Designing a minibinder against flagellar FliJ

The target is the flagellar protein FliJ from Bacillota: MEAFKFSLNRVRNYKSQVLDKEKKVLGTLQRKRDEILEKVETLEKYRDDKIAELSFKQQKGATMSELLSFNYLIENARLQIQAALLELYKAEEEVEAQRQVVITVYQEKTGMDKLEEKQVEEYRLLEAKSAENEIMQVISNRMADKSRNSNSISGIA

The starting design is a 93-residue minibinder: SAAEVAQKVANNPRLSTSVQLIIVVRFLRSVGSEEEKEQVREFFRLALSRFLSDPRPTKEEFEGMAAFVTSYLSTYDPEFREEVEEVIRAARQ

The two are predicted to dock like this:
Amino acid sequence: MEAFKFSLNRVRNYKSQVLDKEKKVLGTLQRKRDEILEKVETLEKYRDDKIAELSFKQQKGATMSELLSFNYLIENARLQIQAALLELYKAEEEVEAQRQVVITVYQEKTGMDKLEEKQVEEYRLLEAKSAENEIMQVISNRMADKSRNSNSISGIA
Amino acid sequence: SAAEVAQKVANNPRLSTSVQLIIVVRFLRSVGSEEEKEQVREFFRLALSRFLSDPRPTKEEFEGMAAFVTSYLSTYDPEFREEVEEVIRAARQ
């Protein structure tokens, strides 16, 4: 029991540690991806706001200087959004690659856990059967020894 | 360009079709011309077709994606939204 339990604990701990490590890496990559997405959303909102401001000023009679300034900001934001979406694309690739690593490790651990659970159950069934057989053997020996005790056989409980 | 990056995204087998759709639709806001906009729309159609067909999404995945995409397109490409909604309606069967 103890040697079997000790062996299972070492294997289980190792697999759990690997899974925990890969999950932490995934979390770091997801946080990086979320930061880039927030950057995209911030730029998108900025550009939308500038487009709306330009539209309002055009209705009120915008100056040439105002038109050039707004067009510059809007175009610059468009280019920054493209760059941030490229960053987001690369970050999503990293997340997906690491997600597959975590799935693979999880499937290996789950398969190992199921095999170990089956082996533990088989061991428990064998141990229970062995204990039952020992009890029956003790009972048989005591019955035989009681018969022999009238014949002076010592050492029998 | 937006179209070039959207093409890379739509054709990247390392990304799930859900991720392809979410990223490609966002490029509609950063197109610089009507020609580029139509190119991005075409890559979106391609990604949408793959998302809907093999493997088919679960009901939760389908409705979540449908809600996100139609909401996004309502704001940023309402003309294209109507086309996409017809595709989604047909696929809901």

The site lies on the target's helices, where acidic E41, E44 and D48 adjoin a largely nonpolar stretch formed by L85, L86, L88 and Y89, followed by acidic E92 and E93. Every structure here, and every gain, loss or tie, is a computed estimate rather than a measurement. Replacements always name binder residues, and each candidate is built on and compared with the baseline, the best design so far.

What does R26L/Y72K do to the starting design? It ranks far worse. Binder R26, in helix 2, forms salt bridges with target E41 and E44, and Y72, in helix 4, hydrogen-bonds to E44. The candidate cannot be placed reliably, perhaps because leucine cannot pair with those acids.

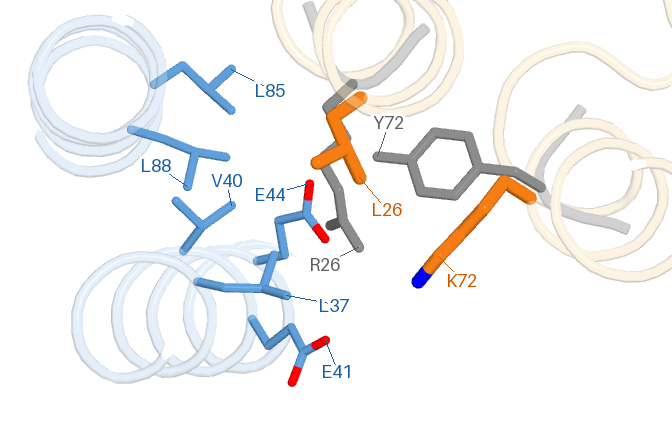
R26L/Y72K is shown near target E41, E44 and L85, with old side chains gray, new ones orange and target residues blue. Only one of the repeated predictions is pictured each time, with dashes for its possible hydrogen bonds; the discussion ignores those that don't recur across predictions.

How does K8R/R26E/S30T fare? It is predicted to destabilize the complex severely, and its placement is uncertain. Binder K8 only grazes target Y89, while S30 hydrogen-bonds to R78 and Q82 through the backbone. The likeliest culprit is the charge reversal at 26, facing the target's glutamates.

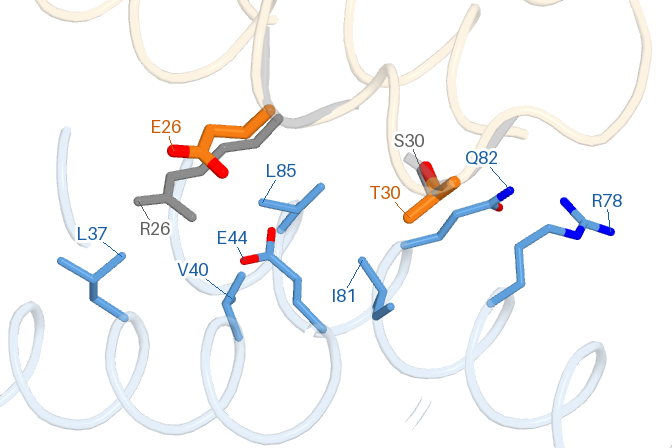
R26E/S30T is laid onto the earlier pose near target E44, R78 and Q82.

What follows from V19T/I23L, both in helix 2? The pair ranks better and becomes the baseline. Binder T19 rests against target E92 as valine did, and L23 adds Y89 to isoleucine's contacts with L88 and E92. That broader fit may outweigh the loss of binder R29's backbone hydrogen bond to target R47.

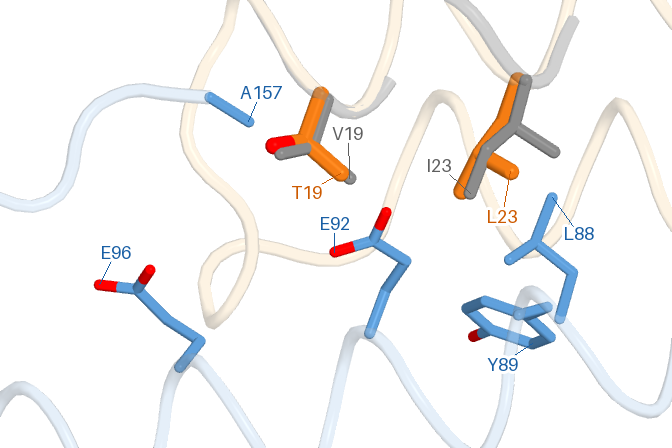
I23L/V19T is shown with target L88, Y89 and E92.

Where does V5L/R26K/S30Y land? It comes out behind in the prediction. Binder L5 sits against target L86 and Y30 spreads from E44 to L85, but K26 keeps only the E44 salt bridge, losing E41. Hydrogen bonds from binder R29, Y72 and Y76 also disappear, so the tyrosine's gains may come at its neighbors' expense.

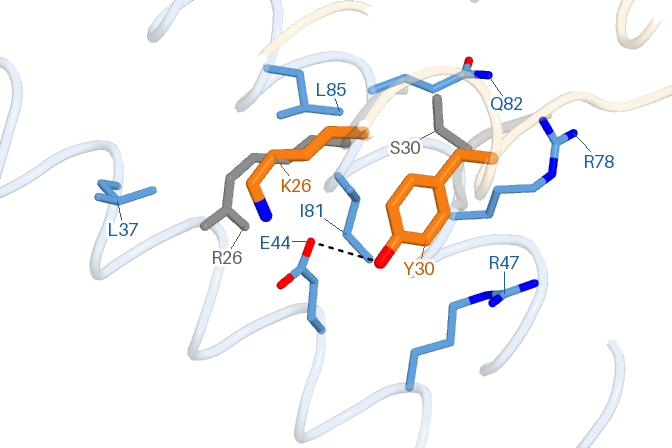
S30Y/R26K is shown with target E44, R47, I81 and L85.

What is the effect of K8F/Y76W? It is predicted to be tolerated, ranking about level, and the baseline stays. Binder F8 skims target Y89 just as lysine did. Tryptophan at loop position 76 gives up tyrosine's hydrogen bond to target D48, which suggests that bond is dispensable, although other contacts shift too.

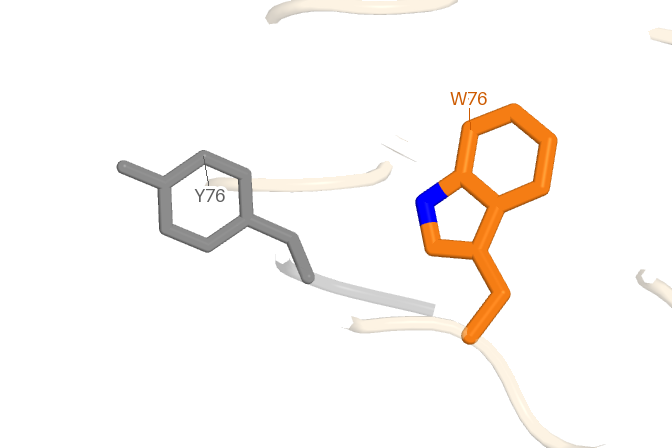
Y76W is shown with the old binder laid onto the new pose and no target residue close enough to draw.

How does V5I/R26T/Y72K compare? It is strongly disfavored by the calculation, which finds no dependable binding arrangement. Binder V5 has little contact to lose, whereas a short, neutral threonine cannot reproduce R26's salt bridges. Y72K again accompanies the loss of arginine, so its own effect is hidden.

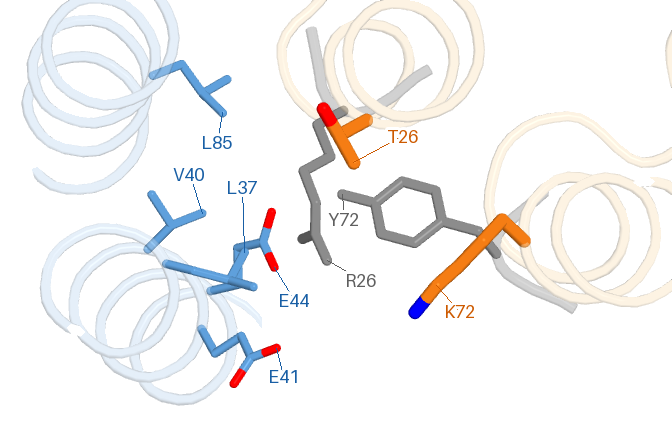
R26T/Y72K is shown near target E41, E44 and L85.

What happens with L15I/R26L? The pair is predicted to be very damaging, leaving the docking unresolved. Binder L15 lies in a loop against target Y89, E92 and E93, and isoleucine's branching might spoil that fit. Removing R26 is again a suspect, this time with Y72 intact.

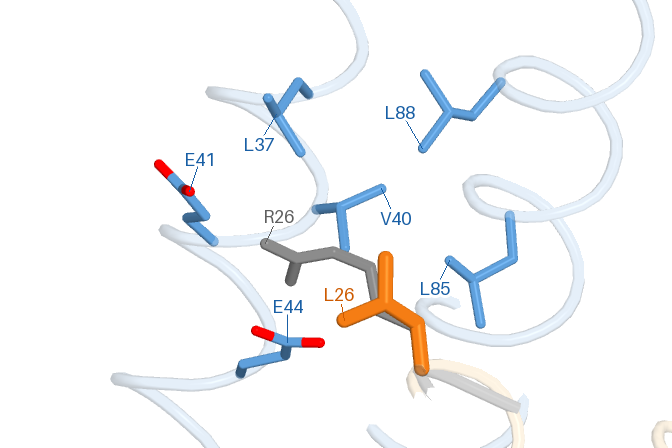
R26L is laid onto the earlier pose near target E41, E44 and L85.

What does A2K/L23E/G32M bring? It ranks far worse. Binder positions 2 and 32 lose their faint contacts. The binder adopts a different pose, with E23 hydrogen-bonding to target Q119 and Y123, plausibly because a carboxylate is poorly suited to leucine's place beside target L88, Y89 and E92.

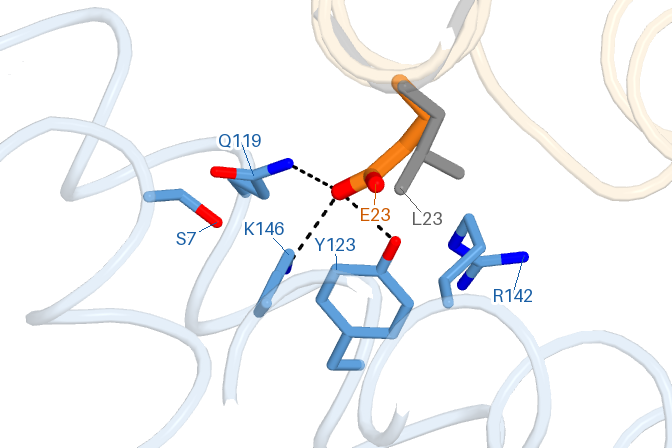
L23E is shown near target Q119 and Y123, with the old binder laid onto the new pose.

How is L15D/L23F/R29H judged? It falls far behind in the prediction, with no trustworthy placement. Aspartate at 15 would face the target's acidic E92 and E93, and phenylalanine adds bulk at 23. Histidine, shorter and mostly neutral, is unlikely to keep binder R29's salt bridges to target E44 and D48. Any of these could contribute.

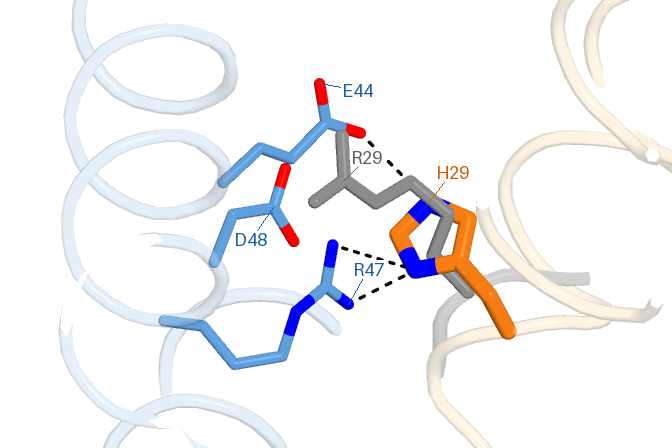
R29H is shown near target E44, R47 and D48.

What about A2G/R14W/L15V? The set is predicted to destabilize the complex greatly, and its position on the target is unclear. Binder A2 contributes little contact, but R14 has a salt bridge to target E93 that tryptophan cannot make. Valine may also be too short to cover L15's patch.

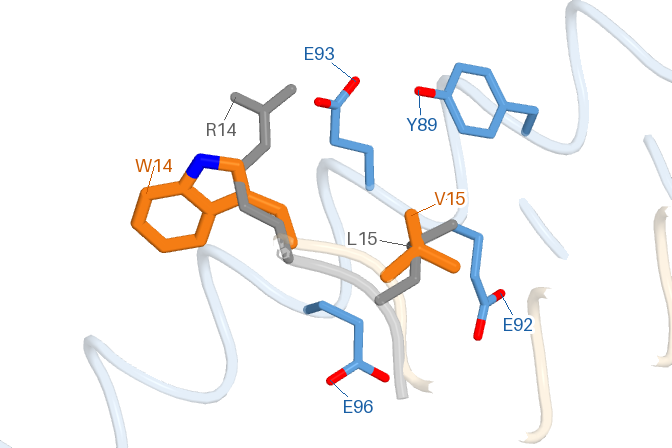
L15V/R14W is shown near target Y89, E92 and E93.

How does K8H/S16P/S30T perform? It is favored by the calculation and becomes the baseline. Binder H8 gains a backbone hydrogen bond with target Y89, and P16 reaches E96, perhaps also stiffening its loop. T30 keeps serine's backbone bonds and adds contact with target I81, as suits its extra methyl group. The credit cannot be divided among them.

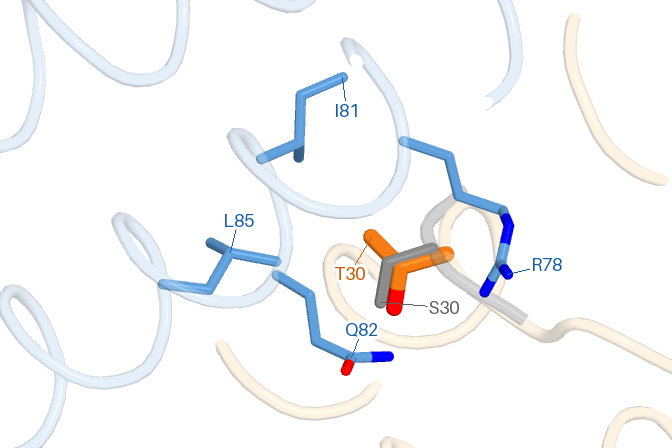
S30T is shown with target R78, I81 and Q82.

What does Q7E/P16A/P78E change? It ranks far worse. Alanine at 16 loses proline's contact with target E96, though binder T30 gains a hydrogen bond to target Q82. Binder positions 7 and 78 make no lasting contact before or after. The contacts hardly explain so large a drop; losing two prolines or adding negative charge might.

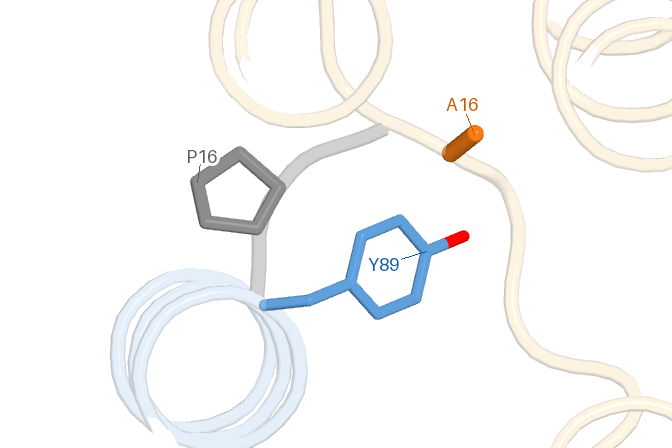
P16A is shown near target Y89, with the old binder laid onto the new pose.

Where does N12F/F27I/R29Q stand? It is disfavored by the calculation. At loop position 12, phenylalanine touches target Y89 and E93 but loses asparagine's hydrogen bonds to them. Binder I27 still meets target L85, while Q29 trades the salt bridges with E44 and D48 for a hydrogen bond to E44. Weaker polar pairing is a plausible cause.

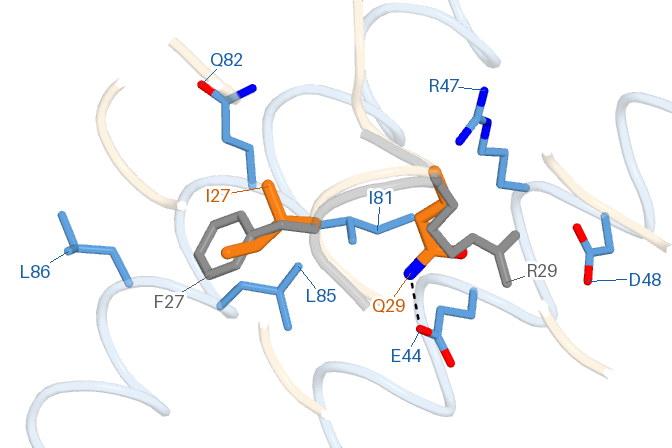
R29Q/F27I is shown with target E44, D48 and L85.

What comes of I22V/V40A/Y72K? It is predicted to be advantageous and becomes the baseline. Binder positions 22 and 40 have no persistent contact with the target, while K72 turns tyrosine's hydrogen bond to target E44 into a salt bridge. Binder T30 also gains a hydrogen bond to target Q82. The lysine may be helping, and its earlier appearances both lacked R26.

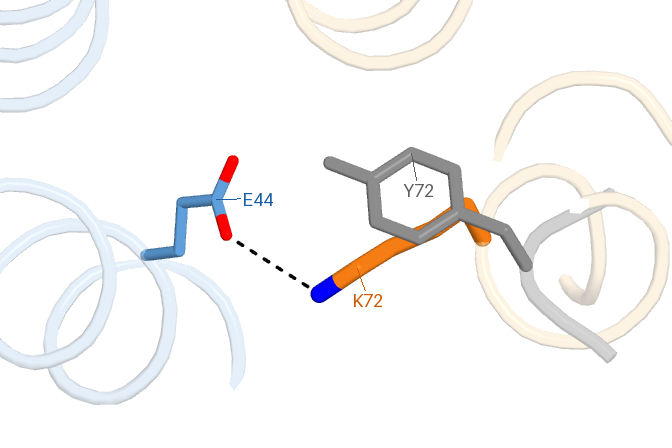
Y72K is shown with target E44.

How does F27W/V31W rank? It ranks worse. Binder W27 adds target Q82 to phenylalanine's contacts with L85 and L86, and W31 only brushes R78, as valine did. Binder T30 loses its backbone hydrogen bond to Q82, hinting that the larger rings disturb the end of helix 2.

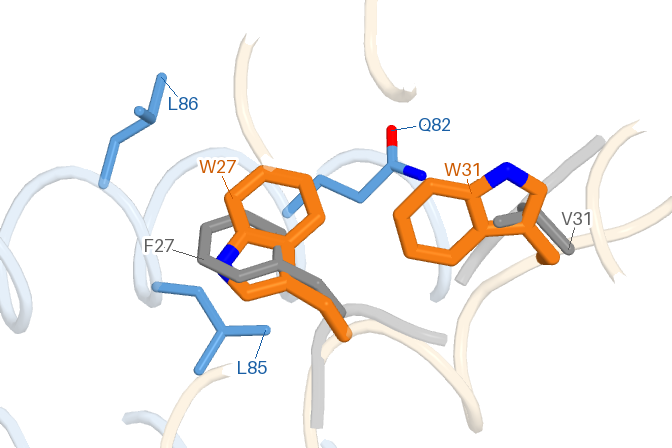
F27W/V31W is shown with target Q82, L85 and L86.

What results from T19M/L23K/R26F? It is predicted to be highly damaging, and no convincing docking emerges. Methionine lengthens the side chain facing target E92, lysine brings charge to the L88 and Y89 patch, and phenylalanine cannot form salt bridges with E41 and E44. The latter two changes seem the likelier causes.

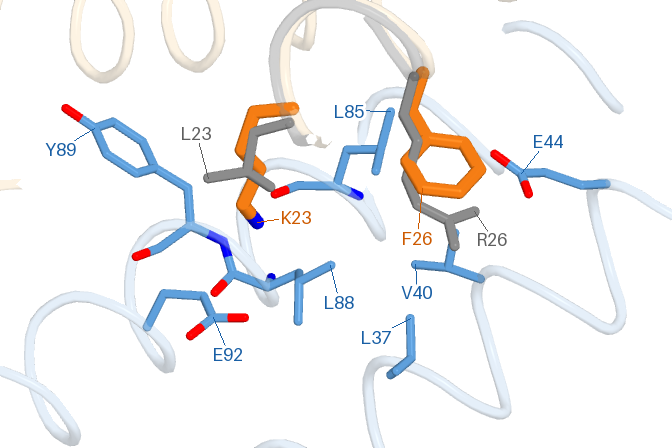
R26F/L23K is laid onto the earlier pose near target E44, L88 and Y89.

How does V5D/V9A/R29W turn out? It comes out far behind in the prediction, with its placement in doubt. In helix 1, binder V5 and V9 cover target L86 and Y89, a role probably ill served by a charged aspartate and a small alanine. Tryptophan also removes the charge that pairs R29 with target E44 and D48.

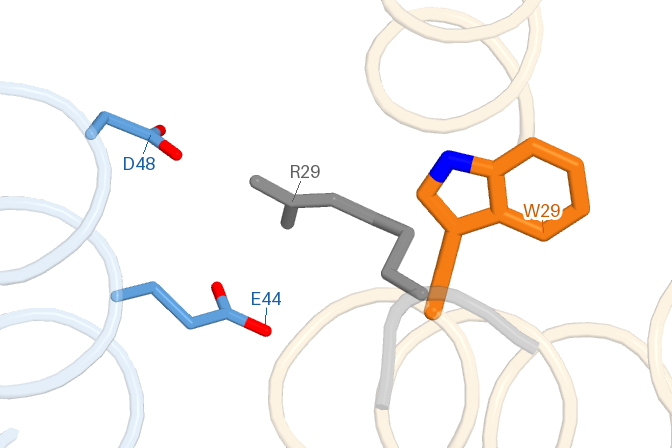
R29W is laid onto the earlier pose near target E44 and D48.

What does T19S/L23F do? It ranks worse. Binder S19 keeps only a glancing contact with target E92, and F23 touches L85 and Y89 instead of L88 and Y89. Binder R29 also comes close to the like-charged target R47. A poorer fit along helix 2 may be responsible.

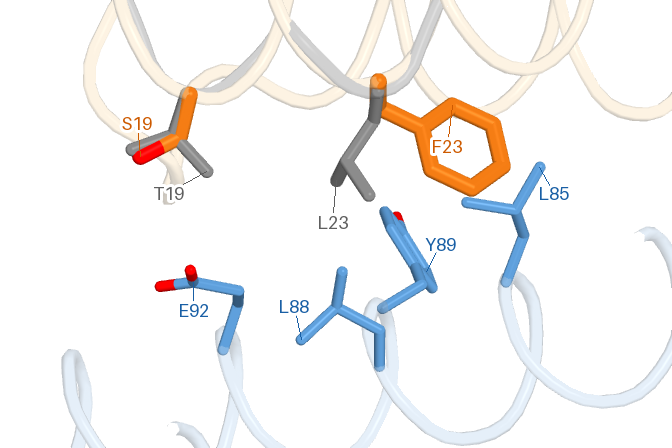
L23F/T19S is shown with target L85, L88, Y89 and E92.

The best design overall carries K8H/S16P/T19 in place of V19, along with I22V/I23L/S30T/V40A/Y72K. It ranks far better than the start, and its interface is predicted with confidence: SAAEVAQHVANNPRLPTSTQLVLVVRFLRTVGSEEEKEQAREFFRLALSRFLSDPRPTKEEFEGMAAFVTSKLSTYDPEFREEVEEVIRAARQ

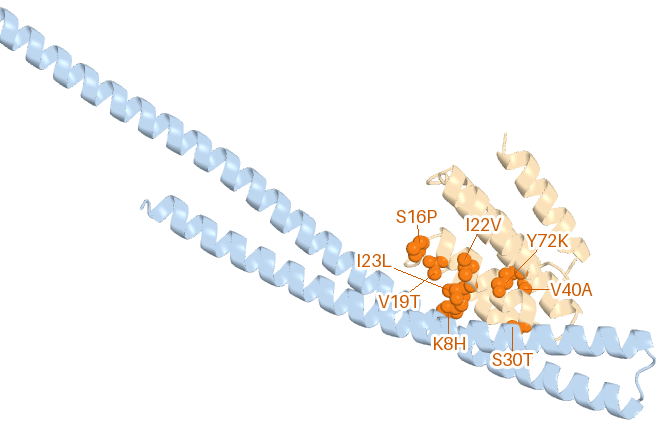
The whole final complex is shown with the target pale blue, the binder pale orange and side chains that differ from the start as orange spheres.

The predictions favor positive charge facing the target's E41, E44 and D48, supplied by arginines at binder positions 26 and 29 and lysine at 72. Along target L85 to Y89 they favor nonpolar side chains of fitting size: binder V5, V9, L15, L23 and F27. Around that core they favor binder N12 hydrogen-bonding to target Y89 and E93, P16 against E96, T19 against E92, and T30 beside I81 and Q82.

They disfavor candidates that replace R26, R29 or L15, put charge at 5 or 23, or add larger aromatic side chains at 23, 27 or 30. Because the replacements always came in groups, these preferences are inferences, with the most repeated support for keeping R26.